# Side-chain replacements in a nanobody against PocR

A histidine in a loop of PocR, a regulatory protein of Enterobacteriaceae, lay against the framework of the starting nanobody, while the binder's CDR loops reached the neighboring helices. All structures and binding outcomes described here were computed, not measured.

Target sequence: MVNSFTSNTDTILVENLLTSSETDYSLSRHEKKRIAVLRYIEANLYSKLTLDSVAAHVCLSANYFSRFFKKRQGINFKTWVNQRRMHRAGELLCNTDQTIDHIARKLQYAQTSYFCRVFHATYHMSPQMYRRHR

Starting nanobody: EVQLVESGGGLVQPGGSLRLSCAASGYTSGDYSYGWYRQAPGKGREFVAAITALGITPYADSVKGRFTISRDNSKNTVYLQMNSLRAEDTAVYYCAASIISDGYYRYWGQGTQVTVSS

Predicted structure:
Amino acid sequence: MVNSFTSNTDTILVENLLTSSETDYSLSRHEKKRIAVLRYIEANLYSKLTLDSVAAHVCLSANYFSRFFKKRQGINFKTWVNQRRMHRAGELLCNTDQTIDHIARKLQYAQTSYFCRVFHATYHMSPQMYRRHR
Amino acid sequence: EVQLVESGGGLVQPGGSLRLSCAASGYTSGDYSYGWYRQAPGKGREFVAAITALGITPYADSVKGRFTISRDNSKNTVYLQMNSLRAEDTAVYYCAASIISDGYYRYWGQGTQVTVSS
Repeated sequence: MVNSFTSNTDTILVENLLTSSETDYSLSRHEKKRIAVLRYIEANLYSKLTLDSVAAHVCLSANYFSRFFKKRQGINFKTWVNQRRMHRAGELLCNTDQTIDHIARKLQYAQTSYFCRVFHATYHMSPQMYRRHR
Repeated sequence: EVQLVESGGGLVQPGGSLRLSCAASGYTSGDYSYGWYRQAPGKGREFVAAITALGITPYADSVKGRFTISRDNSKNTVYLQMNSLRAEDTAVYYCAASIISDGYYRYWGQGTQVTVSS
């Protein structure tokens, strides 16, 4: 309903009215949906984010959402979320005294060892060293 | 699944500049993070610079302020601009790629030689 009074889009039940305004008429329907998805992801980095949950939020099947996201962003959904979480981890390390284990759990990493490995793959230093170099 | 080919190495005088290129081919290159590593004769391979899919760019302390990494996704190419080169920068430079969730670099190029000498 959707982008919704002005759109014939039957498969997109969208939070466009919540995340995009009608003043964004210069944007295509797909671009408005892309922006809504990105805003939702950013707002929920500390919560579970799955293909299913985000797809449901924008009223798409998980399979269609996965292809839509890859097509519009050039990066698959999991890679995007992981990268945004690593950026947020860097901010928390610099701006708070939260422990590494707490930051990992807050960002929904079940194992701190995996979080540290992905962090090192991103920043080429450990979270502890990154904090020290702030 | 990804193949990496480095180019742009050569002989340069101290204080000079070089630009290395790493051309990536194969499937799914947009999700990849890329890194540059180097190995001097008789030494271990060391990290130089990296760029993630979203553009986070860490540098080794020894090259900060002198080297700049960038990527051009339309050409599937990663660049390392090397300025103010020093003798200790002499090494074979390797391009590497991985999806970040792997936690390590999975794919490696064959390397390009950089020699800094008077």

Numbering runs sequentially along each chain, not by an antibody scheme. The histidine, PocR His124, contacted binder residues Tyr37, Phe47, Ala50 and Tyr105. Each trial modified the best design so far, called the parent. Replaced residues always belong to the binder, and the partners they touch belong to PocR.

## Ser101 to Phe, Asp102 to Ile

In CDR3, Ser101 grazed PocR Asn82, Tyr114 and Val118, and Asp102 grazed Arg117. The variant was predicted to be a severely compromised binder. It had no reliable pose, and the sparse original contacts did not explain why.

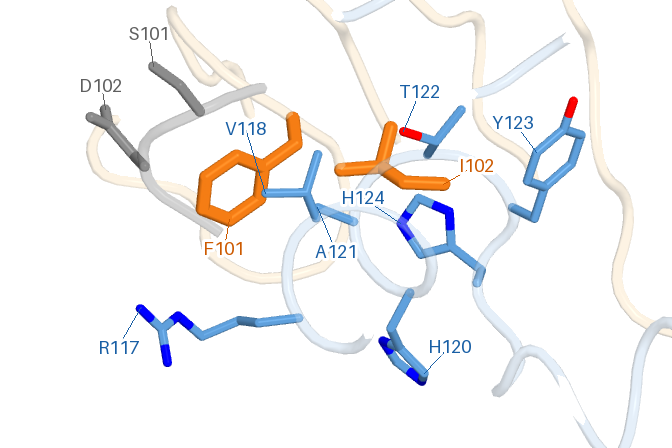
Ser101 to Phe and Asp102 to Ile overlaid on the parent's pose near PocR Arg117 and Val118, with old side chains gray, new ones orange and target residues blue. These views use one predicted model apiece and draw its polar contacts as dashes; the text counts only contacts that most of the models share.

## Asp31 to Tyr, Thr52 to Tyr, Leu54 to Gln

Asp31 in CDR1 formed a salt bridge with PocR Lys70, hydrogen-bonded to Asn76 and contacted Ile75 and Thr79. In CDR2, Thr52 hydrogen-bonded to Gln83 and touched Thr122, while Leu54 rested on Trp80, Gln83 and Arg84. The replacements were predicted to reduce affinity sharply. No dependable complex emerged, perhaps because three contact points were disturbed together.

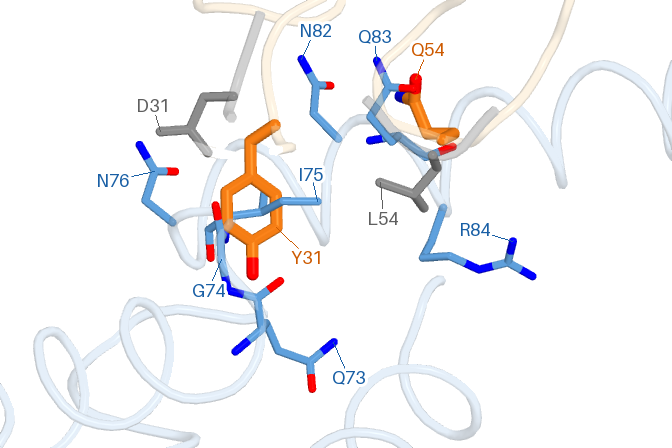
Asp31 to Tyr and Leu54 to Gln overlaid on the parent's pose near PocR Ile75, Asn76, Gln83 and Arg84.

## Asp31 to Glu, Ile56 to Val, Gly103 to Pro

Asp31 held its salt bridge and hydrogen bonds, Ile56 in CDR2 lay against PocR Thr122 and Tyr123, and Gly103 in CDR3 skimmed Arg117 and Ala121. The computed effect on binding was strongly unfavorable, with no trustworthy pose. Altered reach at 31, lost bulk at 56 or a stiffened CDR3 could each have contributed.

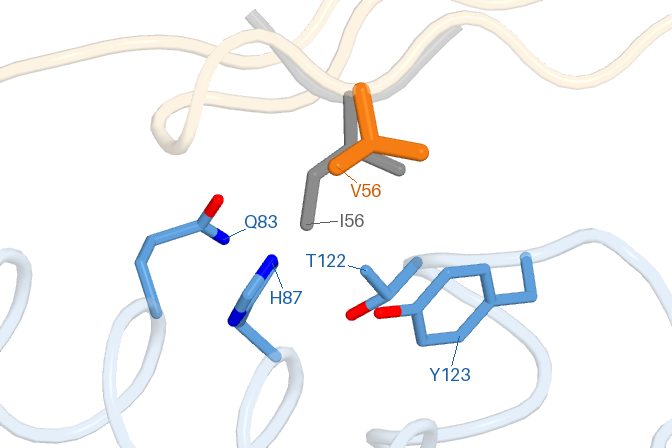
Ile56 to Val overlaid on the parent's pose near PocR Thr122 and Tyr123.

## Ser101 to Leu

Ser101, in light contact with PocR Asn82, Tyr114 and Val118, was replaced alone. Predicted affinity worsened greatly, and the binder could not be placed reliably. Leucine was evidently disfavored in this parent, for reasons the contacts did not reveal.

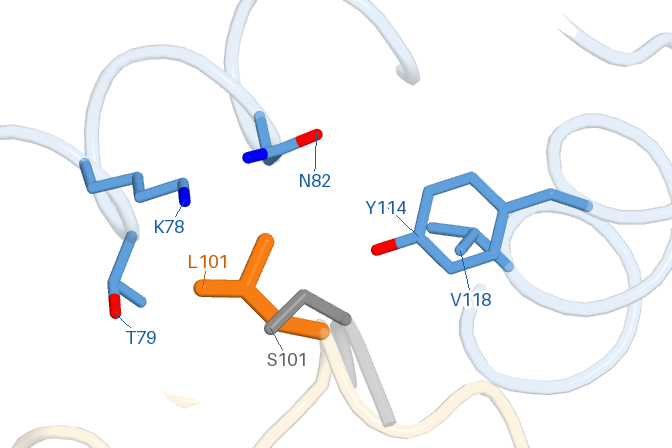
Ser101 to Leu near PocR Lys78, Asn82 and Tyr114.

## Ser101 to Asp, Asp102 to Ser, Gly103 to Ser

These consecutive CDR3 residues only brushed the target, around PocR Tyr114, Arg117 and Ala121. The variant was modelled as a much poorer binder, without a settled pose. Shifting the charge and removing a flexible glycine may have reshaped the loop.

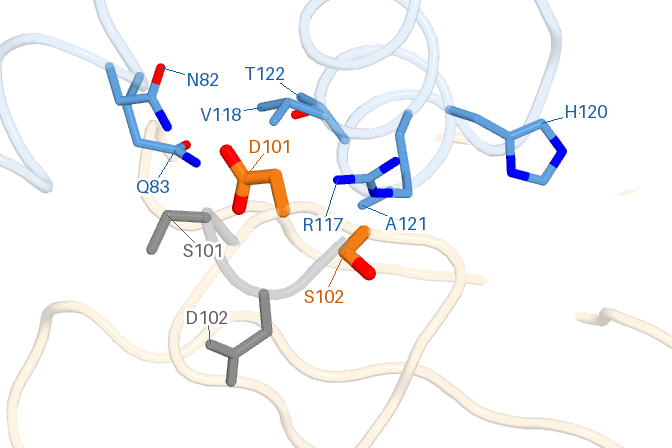
Ser101 to Asp and Asp102 to Ser overlaid on the parent's pose near PocR Asn82, Arg117 and Val118.

## Leu54 to Gln

Leu54 sat against PocR Trp80, Gln83 and Arg84 on one helix. Its replacement alone was predicted to lower affinity steeply, leaving no credible pose. A polar amide probably covers the tryptophan ring and the neighboring aliphatic stems less well than leucine does.

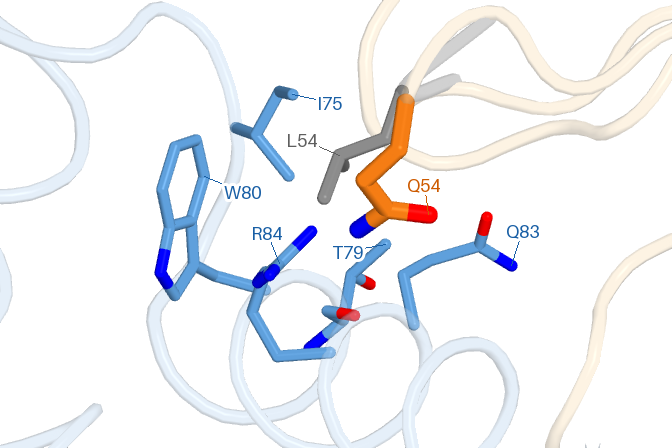
Leu54 to Gln overlaid on the parent's pose near PocR Trp80, Gln83 and Arg84.

## Asp31 to Asn, Ile56 to Leu

Asp31 was paired with PocR Lys70 and Asn76, and Ile56 touched Thr122 and Tyr123. The predicted effect on binding was unfavorable. Asn31 retained only a contact with Ile75, while Leu56 met His87 and Tyr123. The lost salt bridge and hydrogen bonds were a plausible cause, although neither replacement was isolated.

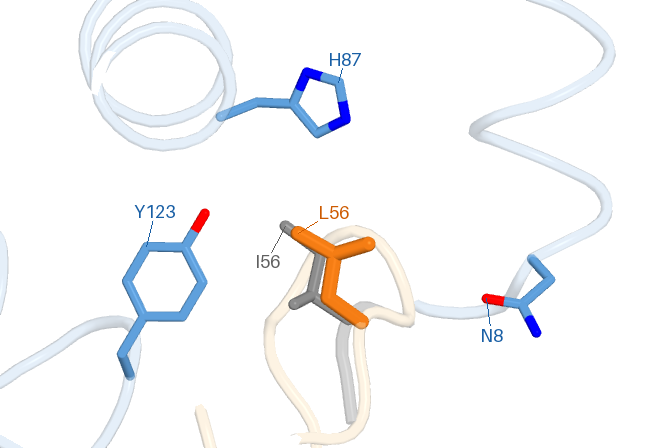
Ile56 to Leu near PocR His87 and Tyr123, with the parent overlaid on the new pose.

## Gly30 to Arg, Ala53 to Ile, Ile56 to Tyr

Gly30 in CDR1 skimmed PocR Gly74 and Ile75, Ala53 in CDR2 skimmed Ile75, Thr79 and Gln83, and Ile56 touched Thr122 and Tyr123. Predicted affinity improved, and the variant became the parent.

The pose shifted. Arg30 formed a salt bridge with PocR Asp10, Ile53 settled against Ile75 and Gln83, and Tyr56 contacted Thr11 and His87 while hydrogen-bonding to Arg84 and His87. Binder Tyr37 gained packing against His124, and Asp31 left Thr79. The larger side chains probably bridged gaps, but their contributions could not be separated.

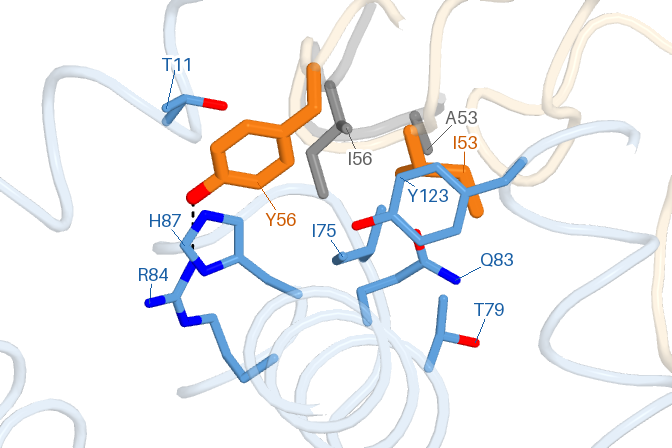
Ile56 to Tyr and Ala53 to Ile near PocR Ile75, Gln83, Arg84 and His87, with the previous parent overlaid on the new pose.

## Tyr34 to Asp, Ile53 to Ser, Ser98 to Arg

Tyr34 in CDR1 grazed PocR His124, Ile53 covered Ile75 and Gln83, and Ser98 in CDR3 touched Ala121 and hydrogen-bonded to His124. In the prediction, the variant was a badly compromised binder with no reliable placement. New charges around the histidine, or lost nonpolar contact at 53, may have been responsible.

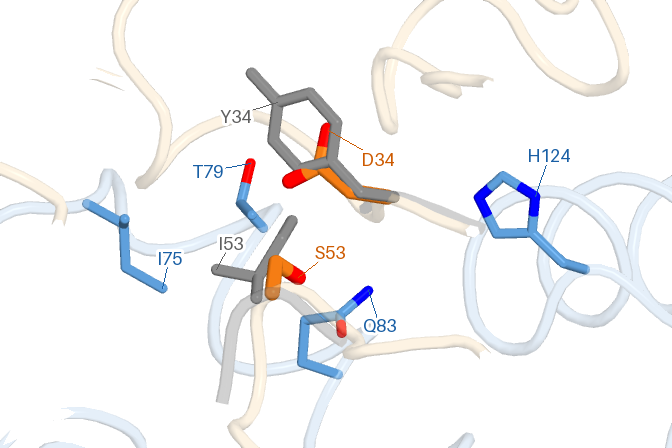
Ile53 to Ser and Tyr34 to Asp overlaid on the parent's pose near PocR Ile75, Gln83 and His124.

## Ser33 to Asn, Tyr56 to Gln, Ser98 to Phe

Ser33 in CDR1 hydrogen-bonded to PocR Thr122 and His124, Tyr56 to Arg84 and His87, and Ser98 to His124. The replacements were expected to weaken binding greatly, and no convincing complex formed. Larger residues may have crowded the histidine, and glutamine lacked tyrosine's ring and reach.

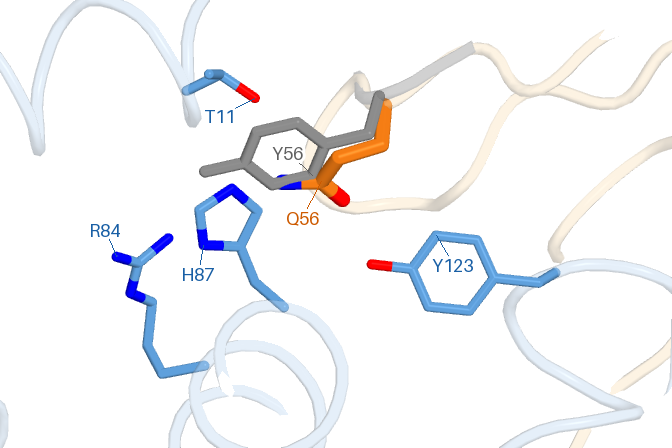
Tyr56 to Gln overlaid on the parent's pose near PocR Thr11, Arg84 and His87.

## Arg30 to Tyr, Gly55 to Gln

Arg30 was paired with PocR Asp10, and Gly55 in CDR2 lay lightly against Ser7, Asn8 and Thr11. The modelled effect on binding was highly unfavorable. Neither new residue made a persistent contact, and the pose moved. Despite new contacts from binder Ser33 and Ile100, the Gly35 to His124, Thr52 to Tyr123 and Tyr56 to His87 interactions were broken or reduced. Losing either the salt bridge or glycine's compactness could have caused the shift.

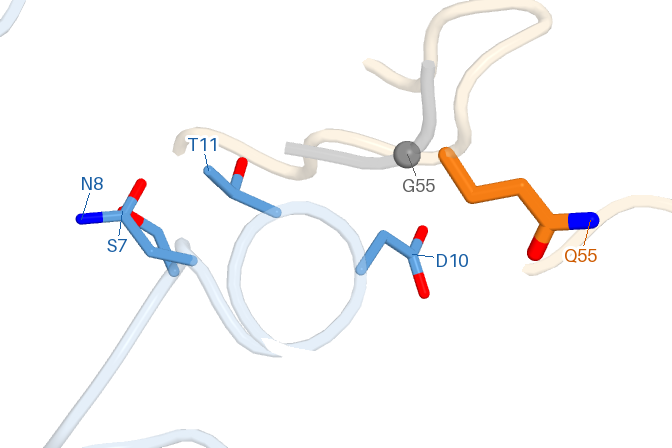
Gly55 to Gln near PocR Ser7, Asn8, Asp10 and Thr11.

## Ile100 to Pro

Ile100 in CDR3 lay across PocR Tyr114, Arg117, Val118 and Ala121. Computed affinity rose, and the replacement was carried forward. Pro100 contacted Gln83, Ala121 and Thr122, while binder Tyr104 moved from His120 and Ala121 to Arg117. Proline restricts the backbone and may have held CDR3 in a better-fitting shape.

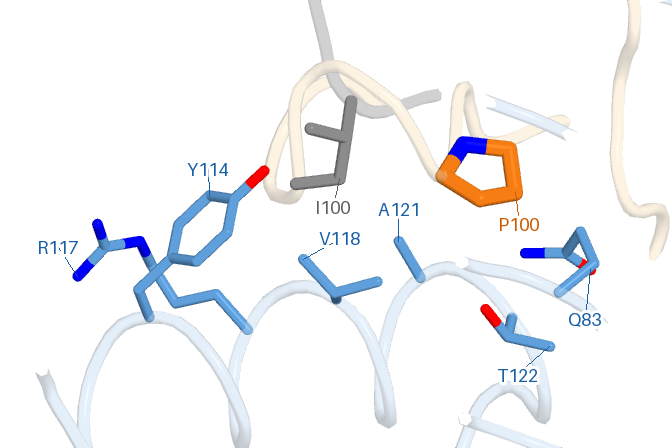
Ile100 to Pro near PocR Gln83, Ala121 and Thr122.

## Ser101 to Leu, Tyr104 to Asp

Ser101 now grazed only PocR Tyr114, and Tyr104 leaned on Arg117. The variant was predicted to be an improved binder and became the parent.

Leu101 reached Lys78 and Asn82, and its backbone hydrogen-bonded to Tyr114. Asp104 lay against Arg117 and His120, where a negative charge plausibly suited the surface. Binder Ser33 gained a hydrogen bond to the Ala121 backbone. Since leucine alone had fared poorly earlier, its value apparently depended on Pro100, Asp104 or the shifted pose.

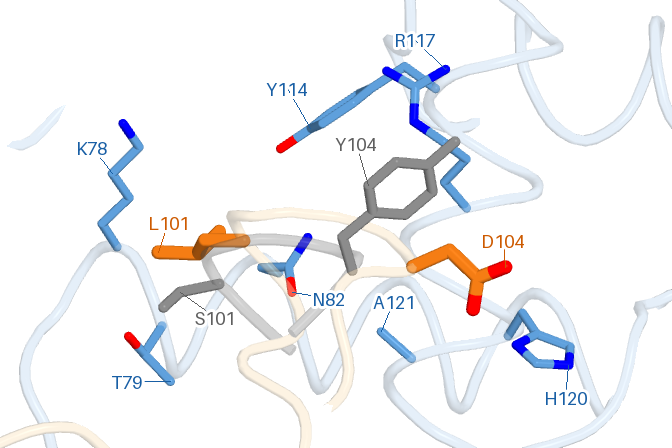
Ser101 to Leu and Tyr104 to Asp near PocR Lys78, Asn82, Arg117 and His120.

## Ile53 to Tyr, Leu54 to Ile, Gly103 to Trp

Ile53 and Leu54 together covered PocR Ile75, Trp80, Gln83 and Arg84, while Gly103 skimmed Arg117, Val118 and Ala121. The replacements were predicted to reduce affinity drastically, and the pose was uncertain. Two large rings and altered branching at 54 may have exceeded what these surfaces could accommodate.

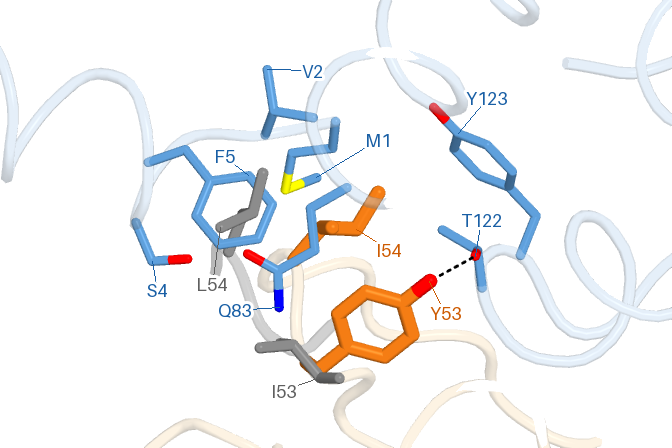
Leu54 to Ile and Ile53 to Tyr near PocR Phe5, Gln83 and Thr122.

## Gly35 to Asp

Gly35 in CDR1 made only slight contact with PocR His124. The predicted effect on binding was severely unfavorable, with no dependable pose. Glycine probably left room for the histidine, and aspartate would add both bulk and a poorly solvated charge.

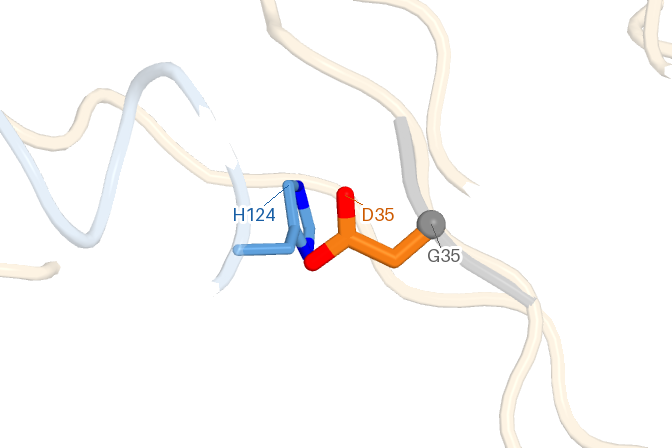
Gly35 to Asp overlaid on the parent's pose beside PocR His124.

## Tyr34 to Phe, Pro58 to Val, Gly103 to Pro

Tyr34 grazed PocR His124, Pro58 in CDR2 touched Tyr123 and Met125, and Gly103 skimmed Arg117, Val118 and Ala121. Modelled affinity improved, and all three replacements were kept.

Phe34 remained marginal, Val58 added Tyr130 to its contacts, and Pro103 rested on Tyr114, Arg117 and Val118. Binder Asp104 exchanged packing on Arg117 for a salt bridge, and Ser33 gained a hydrogen bond to His124. Tyr37 lost its bond to the His124 backbone, and Leu101 its bond to Tyr114. Broader nonpolar coverage may explain the gain, although Pro103 had also appeared in an earlier, poorly performing combination.

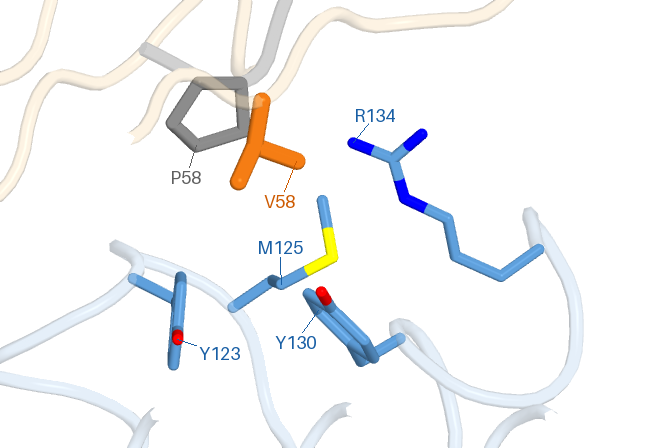
Pro58 to Val near PocR Tyr123, Met125 and Tyr130.

## Ser98 to Ala

Ser98 touched PocR Ala121 and hydrogen-bonded to its backbone and to His124. The variant was predicted to bind about as well as the parent, which was retained. Ala98 kept the Ala121 contact without either hydrogen bond, suggesting that small size mattered more than the hydroxyl.

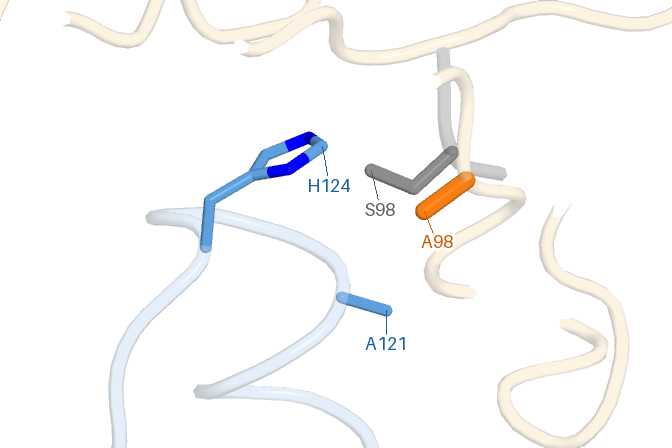
Ser98 to Ala near PocR Ala121 and His124.

## What the predictions favor against PocR

The best design combined Arg30, Phe34, Ile53, Tyr56, Val58, Pro100, Leu101, Pro103 and Asp104. It had a confidently modelled interface and was predicted to bind far better than the starting nanobody.

Final sequence: EVQLVESGGGLVQPGGSLRLSCAASGYTSRDYSFGWYRQAPGKGREFVAAITILGYTVYADSVKGRFTISRDNSKNTVYLQMNSLRAEDTAVYYCAASIPLDPDYRYWGQGTQVTVSS

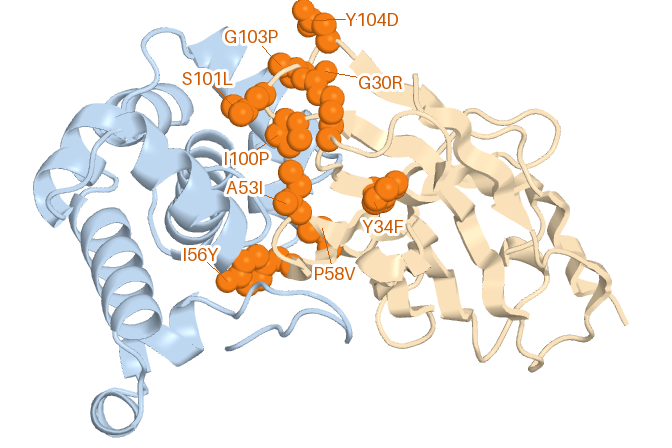
The final complex, with PocR pale blue, the binder pale orange and side chains that differ from the start as orange spheres.

The predictions favored enclosing PocR His124 with the binder's framework Tyr37, Phe47 and Ala50, alongside small residues at 33, 35 and 98. In CDR2, they favored aliphatic Ile53 against PocR Ile75 and Gln83, Leu54 against Phe5 and Trp80, and Val58 against Tyr123, Met125 and Tyr130. Tyr56 supplied a ring for His87 and hydrogen bonds to Glu15 and Arg84. In CDR3, Pro100 and Pro103 covered the helix from Tyr114 to Thr122, Leu101 reached Lys78 and Asn82, and Asp104 countered Arg117. Neither Arg30 nor Asp31 kept its salt bridge in the final model.

The clearest choices to avoid were aspartate at 35, glutamine at 54 and leucine at 101 in the unmodified starting design. Bulky or charged residues at 98 were also disfavored, though only in combinations.